# Side-chain requirements of a nanobody against a VOC domain protein

An aspartate on one strand of the target, a VOC domain-containing protein from Actinomycetes, distinguishes the site studied here: it pairs with both an arginine and a lysine of the starting nanobody. All structures, and every gain, loss or neutral effect described, are computational estimates rather than measurements.

Target sequence: MSRFYHVCFVVPDLEAAMRDLSTAAAVEWREPMAASIGEWDYRIVFTAGGEPFIELIEAPPGGPWGDTDEPRFHHLGWWTSDIDAGTDRLAKAGFPQAFSGCPYGRPFAYHHIDSIGGHVELVGHGRQPSFIDAWNPGGDRMPAINEEAHPWNPSH

Starting nanobody: QVQLVESGGGSVQAGGSLRLSCAASGSTDSLEMYGWFRQAPGKEREGVAALNPYEGTAYYADSVKGRFTVSLDNAKNTVYLQMNSLKPEDTALYYCAAAQLFTNRPFEEKFYQYWGQGTQVTVSA

Here is the predicted structure of the unmutated complex.
């Protein structure tokens, strides 16, 4: 089963994007959080109300999210049973890694997909309890790609 | 939600010791950082110690290195600040804080979402 759990946009103004989506579609938001990874600060927010989530990231350019001066689609995200195996699978399939949080103890990675103008994000399934506590309290566990039983075996 | 309640403050003479406690309750299993901050009268609040509860990595401001030790008792969900060799300049209101998301800069307040009410420490000459 291949089900994404969130879509992410990078935005230059987090509160403006939140307000616009609330106005356009009655989107409800959790409270934004400040965070850092490596040398990069960012702000992040997810929608309330369960999956699929909308994620917004506000960050300076030149970090994990590349150019952030203009609003744009960044990624669709999946949980994975094994971040190392998943990133290897994507790279071997011809989807280059744009960024990895793994050197920073953060088990996620972005792999660029030219045909959609954005990325696939894989996130290690072990982070799911923390995600639920922060962004979907009381919510159910979400499915993950099982890398051992997920034979990516395309007729190349 | 997370609630933090500090205790263990009081008055001591210079050179003395105190142990502060911070009892954490609520959704504590996913917290990625605990921090101790202090605010002396007329000064900005400053970070003094922090702890990553998963890795056990502790961080200390230069002004307290070697004198303060931060630790966690997972069974009680309680963070401790052991303060030894106290000086009058350690007099402050001490706050426990917790962060939902990890930070490399654990002494910056913007990364912490949960805060206790503070406990007073007074060190007389």
């Amino acid at each position: 089963m291949s089900r994404f759990y969130h879509v992410c946009f990078v935005v230059p103004d987090l509160e403006a994007a939140m307000r616009d989506l609330s106005t356009a579609a009655a989107v409800e938001w959790r409270e934004p959080m400040a965070a850092s990874i490596g040398e990069w600060d960012y702000r992040i927010v997810f929608t309330a109300g369960g999956e699929p989530f909308i994620e917004l990231i506000e960050a300076p350019p030149g970090g994990p999210w590349g150019d952030t001066d203009e609003p744009r689609f960044h990624h669709l995200g999946w949980w994975t049973s094994d971040i190392d195996a998943g990133t290897d699978r994507l790279a071997k399939a011809g989807f280059p890694q744009a960024f990895s949080g793994c050197p920073y103890g953060r088990p996620f990675a972005y792999h660029h997909i030219d045909s959609i103008g954005g990325h696939v994000e894989l996130v290690g399934h072990g982070r799911q309890p923390s995600f639920i506590d922060a962004w979907n309290p009381g919510g159910d566990r979400m499915p993950a790609i099982n890398e051992e039983a997920h034979p990516w075996n395309p007729s190349h | 939600q997370v609630q933090l309640v500090e205790s263990g403050g009081g008055s001591v003479q210079a050179g003395g010791s105190l142990r502060l406690s911070c009892a954490a309750s609520g959704s504590t299993d996913s917290l990625e950082m605990y921090g101790w901050f202090r605010q002396a009268p007329g000064k900005e609040r400053e970070g003094v110690a922090a702890l990553n509860p998963y890795e056990g990595t502790a961080y200390y401001a230069d002004s307290v290195k070697g004198r303060f030790t931060v630790s966690l008792d997972n069974a009680k969900n309680t963070v401790y600040l052991q303060m030894n060799s106290l000086k009058p300049e350690d007099t402050a209101l001490y706050y426990c804080a917790a962060a939902q998301l990890f930070t490399n800069r654990p002494f910056e307040e913007k990364f912490y979402q949960y805060w206790g009410q503070g406990t007073q420490v007074t060190v007389s000459a």

Numbering runs sequentially along each chain, without an antibody scheme. The binder's CDR3 initially lies along the target from Met33 to that aspartate, Asp41, while CDR1 meets target Arg127 and the helix carrying Ser130 and Asp133. Each trial is compared with the parent, the best design up to that point.

## CDR3 along the target strands

In the first trial, Leu101Asp makes the nanobody less likely to bind, by the model. The parent's leucine rests against target Met33 and Ala35, whereas the variant has no reliable pose. Placing a carboxylate against these nonpolar side chains probably costs hydration without offering a polar partner in return.

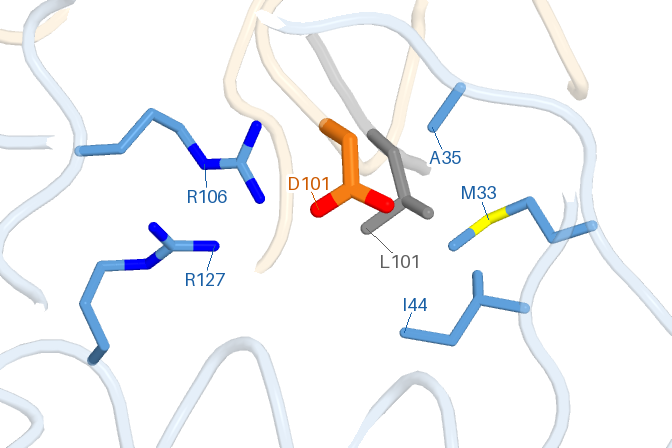
Leu101Asp near target Met33, Ala35 and Arg106, with the old side chain in gray, the new one in orange and target residues in blue. Dashes in these pictures mark polar contacts in a single prediction; the text counts only contacts that most of the models share.

Phe111Trp also lowers the predicted likelihood of binding. The phenylalanine covers target Ala34, Ala35 and Ser36, and with tryptophan the complex cannot be placed confidently. The larger indole may be too bulky to lie against this strand.

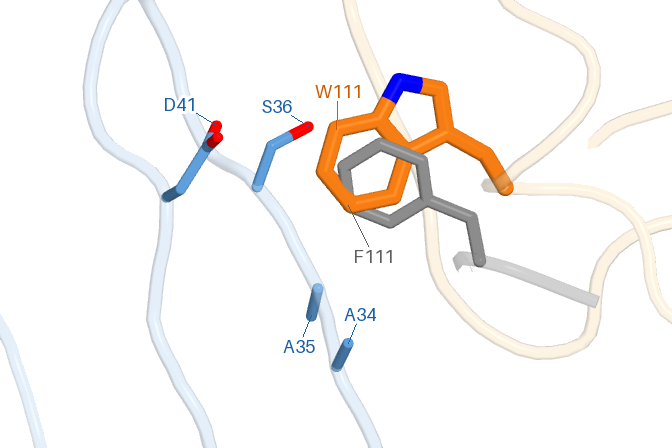
Phe111Trp beside target Ala34, Ala35 and Ser36.

With Asn104Ser + Arg105Tyr, the model finds binding less likely. Binder Asn104 hydrogen-bonds to target Ser36 and the backbone of Gly38, and binder Arg105 forms a salt bridge with Asp41. No dependable pose emerges for the variant. Loss of the charge pair is a plausible cause, but the two replacements cannot be separated.

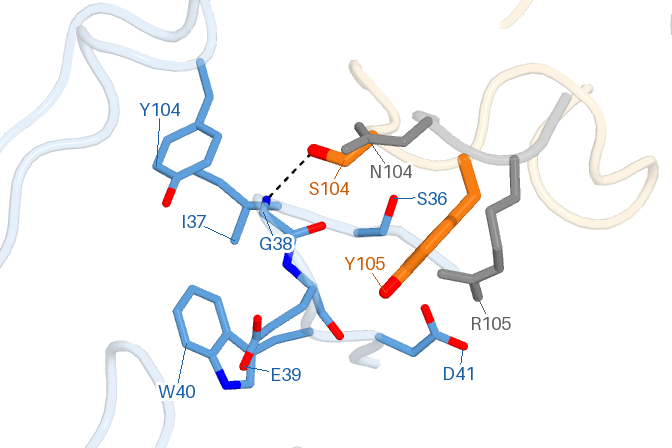
Asn104Ser + Arg105Tyr with target Ser36, Gly38 and Asp41.

## The helix and the methionine patch

Ser30Glu, in CDR1, is predicted to be less likely to bind than the parent. The serine sits against target Ser130 and Asp133 and hydrogen-bonds to the latter. Glutamate, whose placement is uncertain, would bring both extra length and a like charge toward that aspartate.

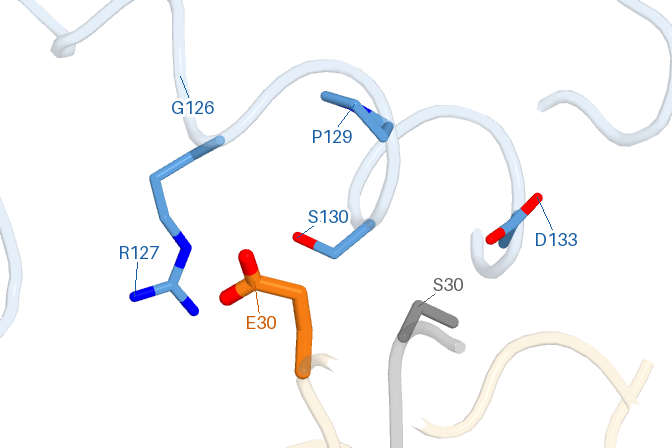
Ser30Glu next to target Pro129, Ser130 and Asp133.

The pair Leu101Ser + Phe102Tyr reduces the computed chance of binding. In the parent, Leu101 contacts target Met33 and Ala35, while Phe102 only grazes Ala35, Ser36 and Arg106. The variant lacks a trustworthy pose. Serine presumably gives up nonpolar packing, although the added tyrosine hydroxyl could also contribute.

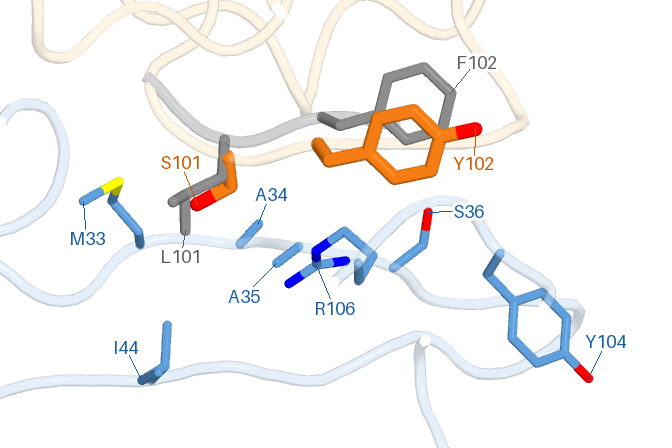
Leu101Ser + Phe102Tyr among target Met33, Ala35, Ser36 and Arg106.

Binding is likewise modelled as less likely for Leu101Trp + Thr103His. This trial alters both the leucine on the Met33 patch and the threonine that hydrogen-bonds to target Ser36, and it leaves the pose unresolved. Either ring might crowd the strand, so neither can be blamed alone.

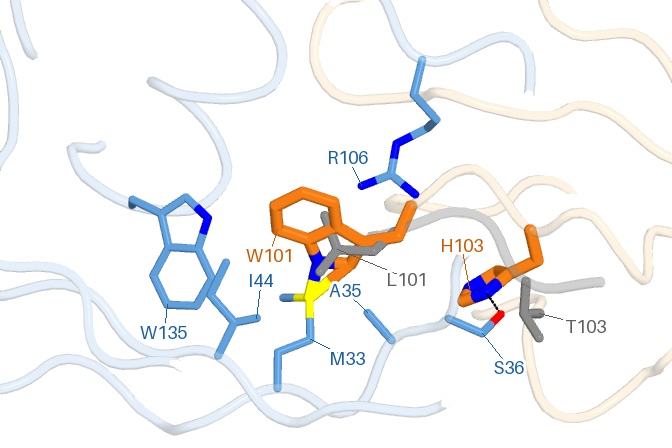
Leu101Trp + Thr103His with target Met33, Ala35 and Ser36.

Back in CDR1, Ser30Leu leaves the design less likely to bind, according to the model. Leucine cannot reproduce the serine's hydrogen bond to target Asp133, and the variant does not dock convincingly. Because charged and nonpolar replacements both fare worse here, their shared bulk is a reasonable suspect.

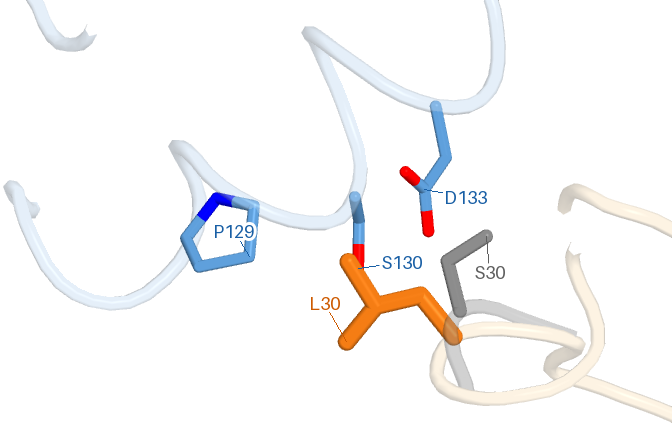
Ser30Leu, laid onto the parent's pose, beside target Pro129, Ser130 and Asp133.

For Leu101Asn, the predicted likelihood of binding falls. No credible arrangement replaces the leucine's packing against target Met33 and Ala35. Asparagine is neutral and near leucine in size, which suggests that this patch disfavors polarity even without a charge. The starting design remains the parent.

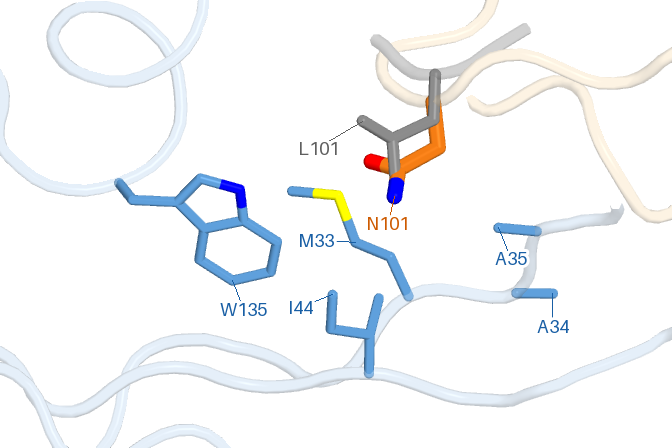
Leu101Asn near target Met33, Ala34 and Ala35.

## CDR2 beside target Arg127

Tyr54Phe makes the nanobody more likely to bind, by the model, and becomes the parent. The tyrosine has no persistent contact with the target, and the phenylalanine merely brushes Arg127. So slight a contact does not explain the gain.

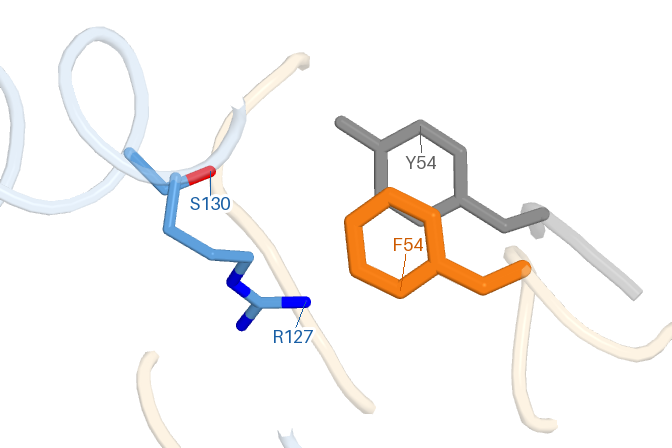
Tyr54Phe with target Arg127 and Ser130.

## CDR3 between strand, helix and loop

Gln100Leu + Asn104Gln raises the modelled likelihood of binding, and both replacements are carried forward. Binder Gln100 lies against target Met33 and Ala134, whereas Leu100 settles on the helix at Asp133 and Ala134. Binder position 104 gives up its hydrogen bonds to Ser36 and Gly38 and only skims target Gly38, Pro103 and Tyr104.

Other binder residues adjust. Glu32 gains packing against target Arg127 and a hydrogen bond to Ser130, Leu101 leaves Ala35, and Phe102 exchanges a backbone hydrogen bond with Ser36 for contact with target Tyr104. The gain may reflect this shift from the strand toward the helix and loop, but it cannot be assigned to either replacement.

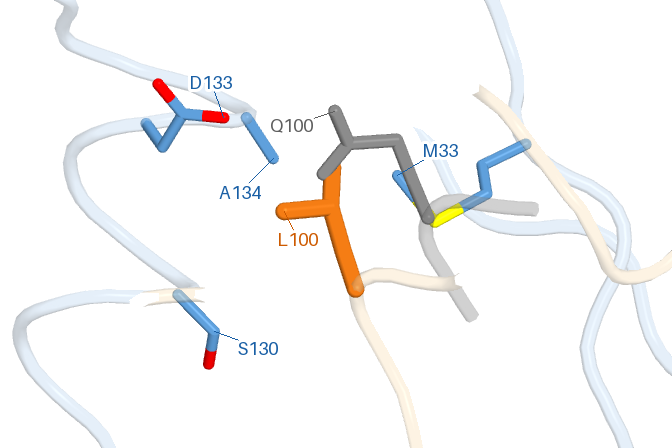
Gln100Leu among target Met33, Ser130, Asp133 and Ala134.

Adding Phe111Leu yields a design predicted to be more likely to bind, which takes over as parent. Leucine keeps the contacts with target Ala35 and Ser36 and gives up Ala34, while binder Leu101 moves from target Met33 to Arg106. Together with the tryptophan result, this suggests that a more compact nonpolar side chain suits the strand.

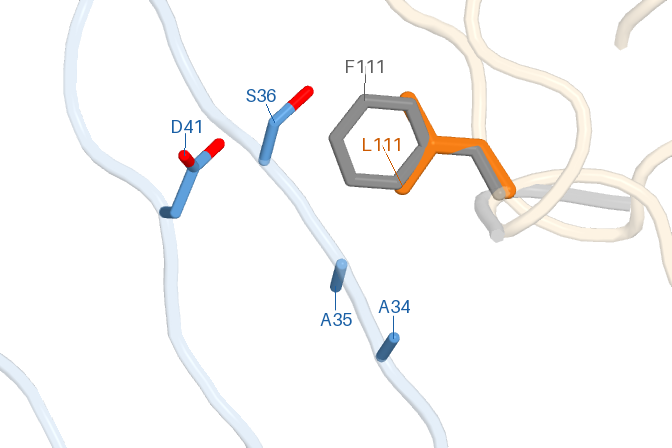
Phe111Leu against target Ala34, Ala35 and Ser36.

Gln104Glu leaves the computed chance of binding essentially unchanged and is not retained. The parent's glutamine now leans on target Tyr104, while glutamate makes only glancing contact with Pro103 and Tyr104. A salt bridge appears between binder Asp29 and target Arg141, perhaps offsetting the looser packing.

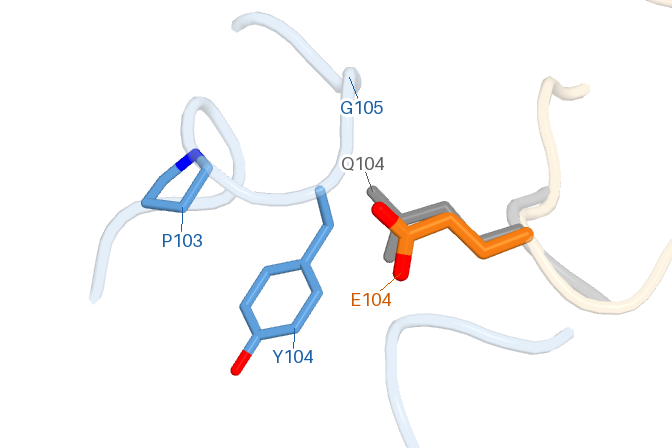
Gln104Glu beside target Pro103, Tyr104 and Gly105.

## The helix and the margins of the interface

With Ser30Ala, binding becomes more likely in the model, and the replacement joins the parent. By this stage the serine rests on target Pro129 and Asp133 without its original hydrogen bond, and alanine preserves both contacts. Target Ser130 loses its hydrogen bond to binder Glu32 and gains one to the backbone of Leu100. Small size thus appears to matter more than the hydroxyl, although the glutamate and leucine trials involve an earlier parent.

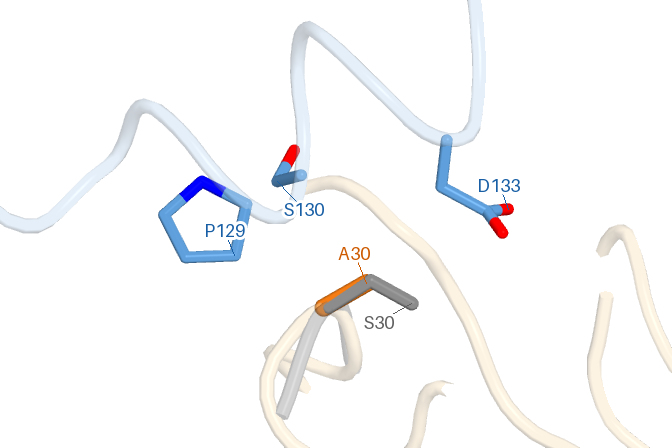
Ser30Ala next to target Pro129, Ser130 and Asp133.

The CDR2 variant Asn52Asp is about as likely to bind as the parent, by the model, so the parent stands. Neither side chain makes lasting contact with the target, consistent with a position that contributes little to recognition.

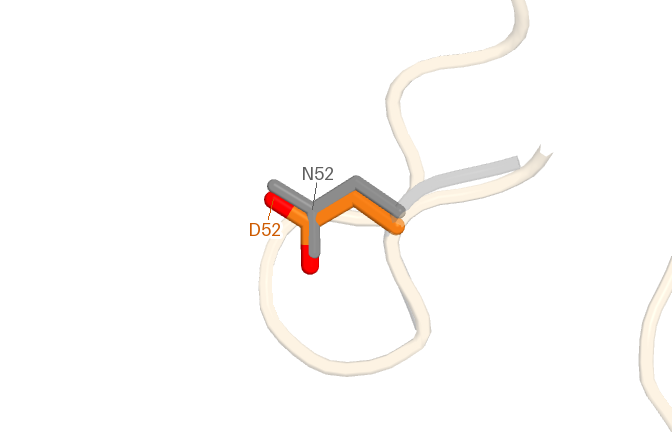
Asn52Asp, with no target residue close enough to be drawn.

Lys110Ser lessens the predicted likelihood of binding and is not carried forward. In this parent the lysine lies against target Ala34, no longer pairing with Asp41. Serine scarcely reaches Ala34, and binder Glu32 also loses its packing against Ser130. The lysine's long aliphatic stem may therefore be its useful feature here.

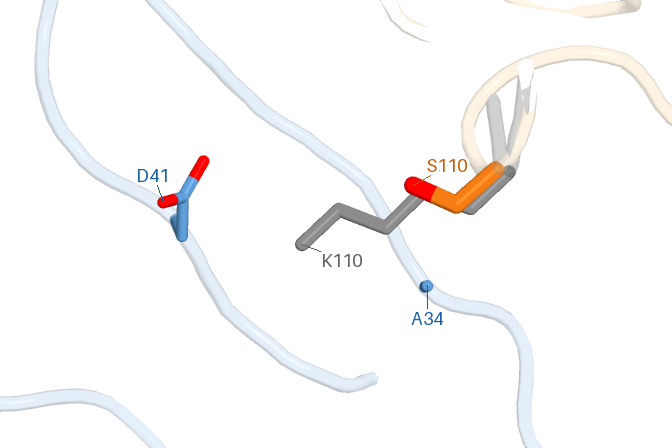
Lys110Ser with target Ala34 and Asp41.

## The assembled interface

The best design overall is Ser30Ala + Tyr54Phe + Gln100Leu + Asn104Gln + Phe111Leu. By the model, it is far more likely to bind than the starting nanobody, and its interface is predicted with confidence.

Final sequence: QVQLVESGGGSVQAGGSLRLSCAASGSTDALEMYGWFRQAPGKEREGVAALNPFEGTAYYADSVKGRFTVSLDNAKNTVYLQMNSLKPEDTALYYCAAALLFTQRPFEEKLYQYWGQGTQVTVSA

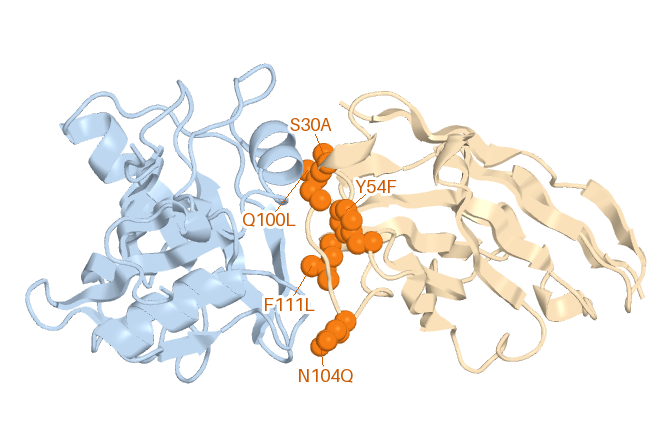
The whole final complex, with the target in pale blue, the binder in pale orange and side chains that differ from the start as orange spheres.

At the target helix, the predictions favor a small residue at binder position 30, against Pro129 and Asp133, and an acidic Glu32 paired with nearby Arg127. Binder Ser27, Tyr114 and the backbone of Gln1 supply hydrogen bonds to Asp133. Leu100 on the helix and Gln104 on target Tyr104 are supported only as a pair, and phenylalanine is preferred to tyrosine at binder position 54 for reasons that remain unclear.

Along CDR3, the favored design places nonpolar Leu101 and Phe102 against the target loop from Tyr104 to Arg106. On the strands it uses a compact Leu111 over Ala35 and Ser36, a long Lys110 over Ala34, a hydrogen-bonding Thr103 at Ser36 and a basic Arg105 at Asp41, although no trial isolates positions 102, 103 or 105. The predictions argue against larger side chains at binder position 30, polar or acidic ones at 101, shortening to serine at 110 and tryptophan at 111.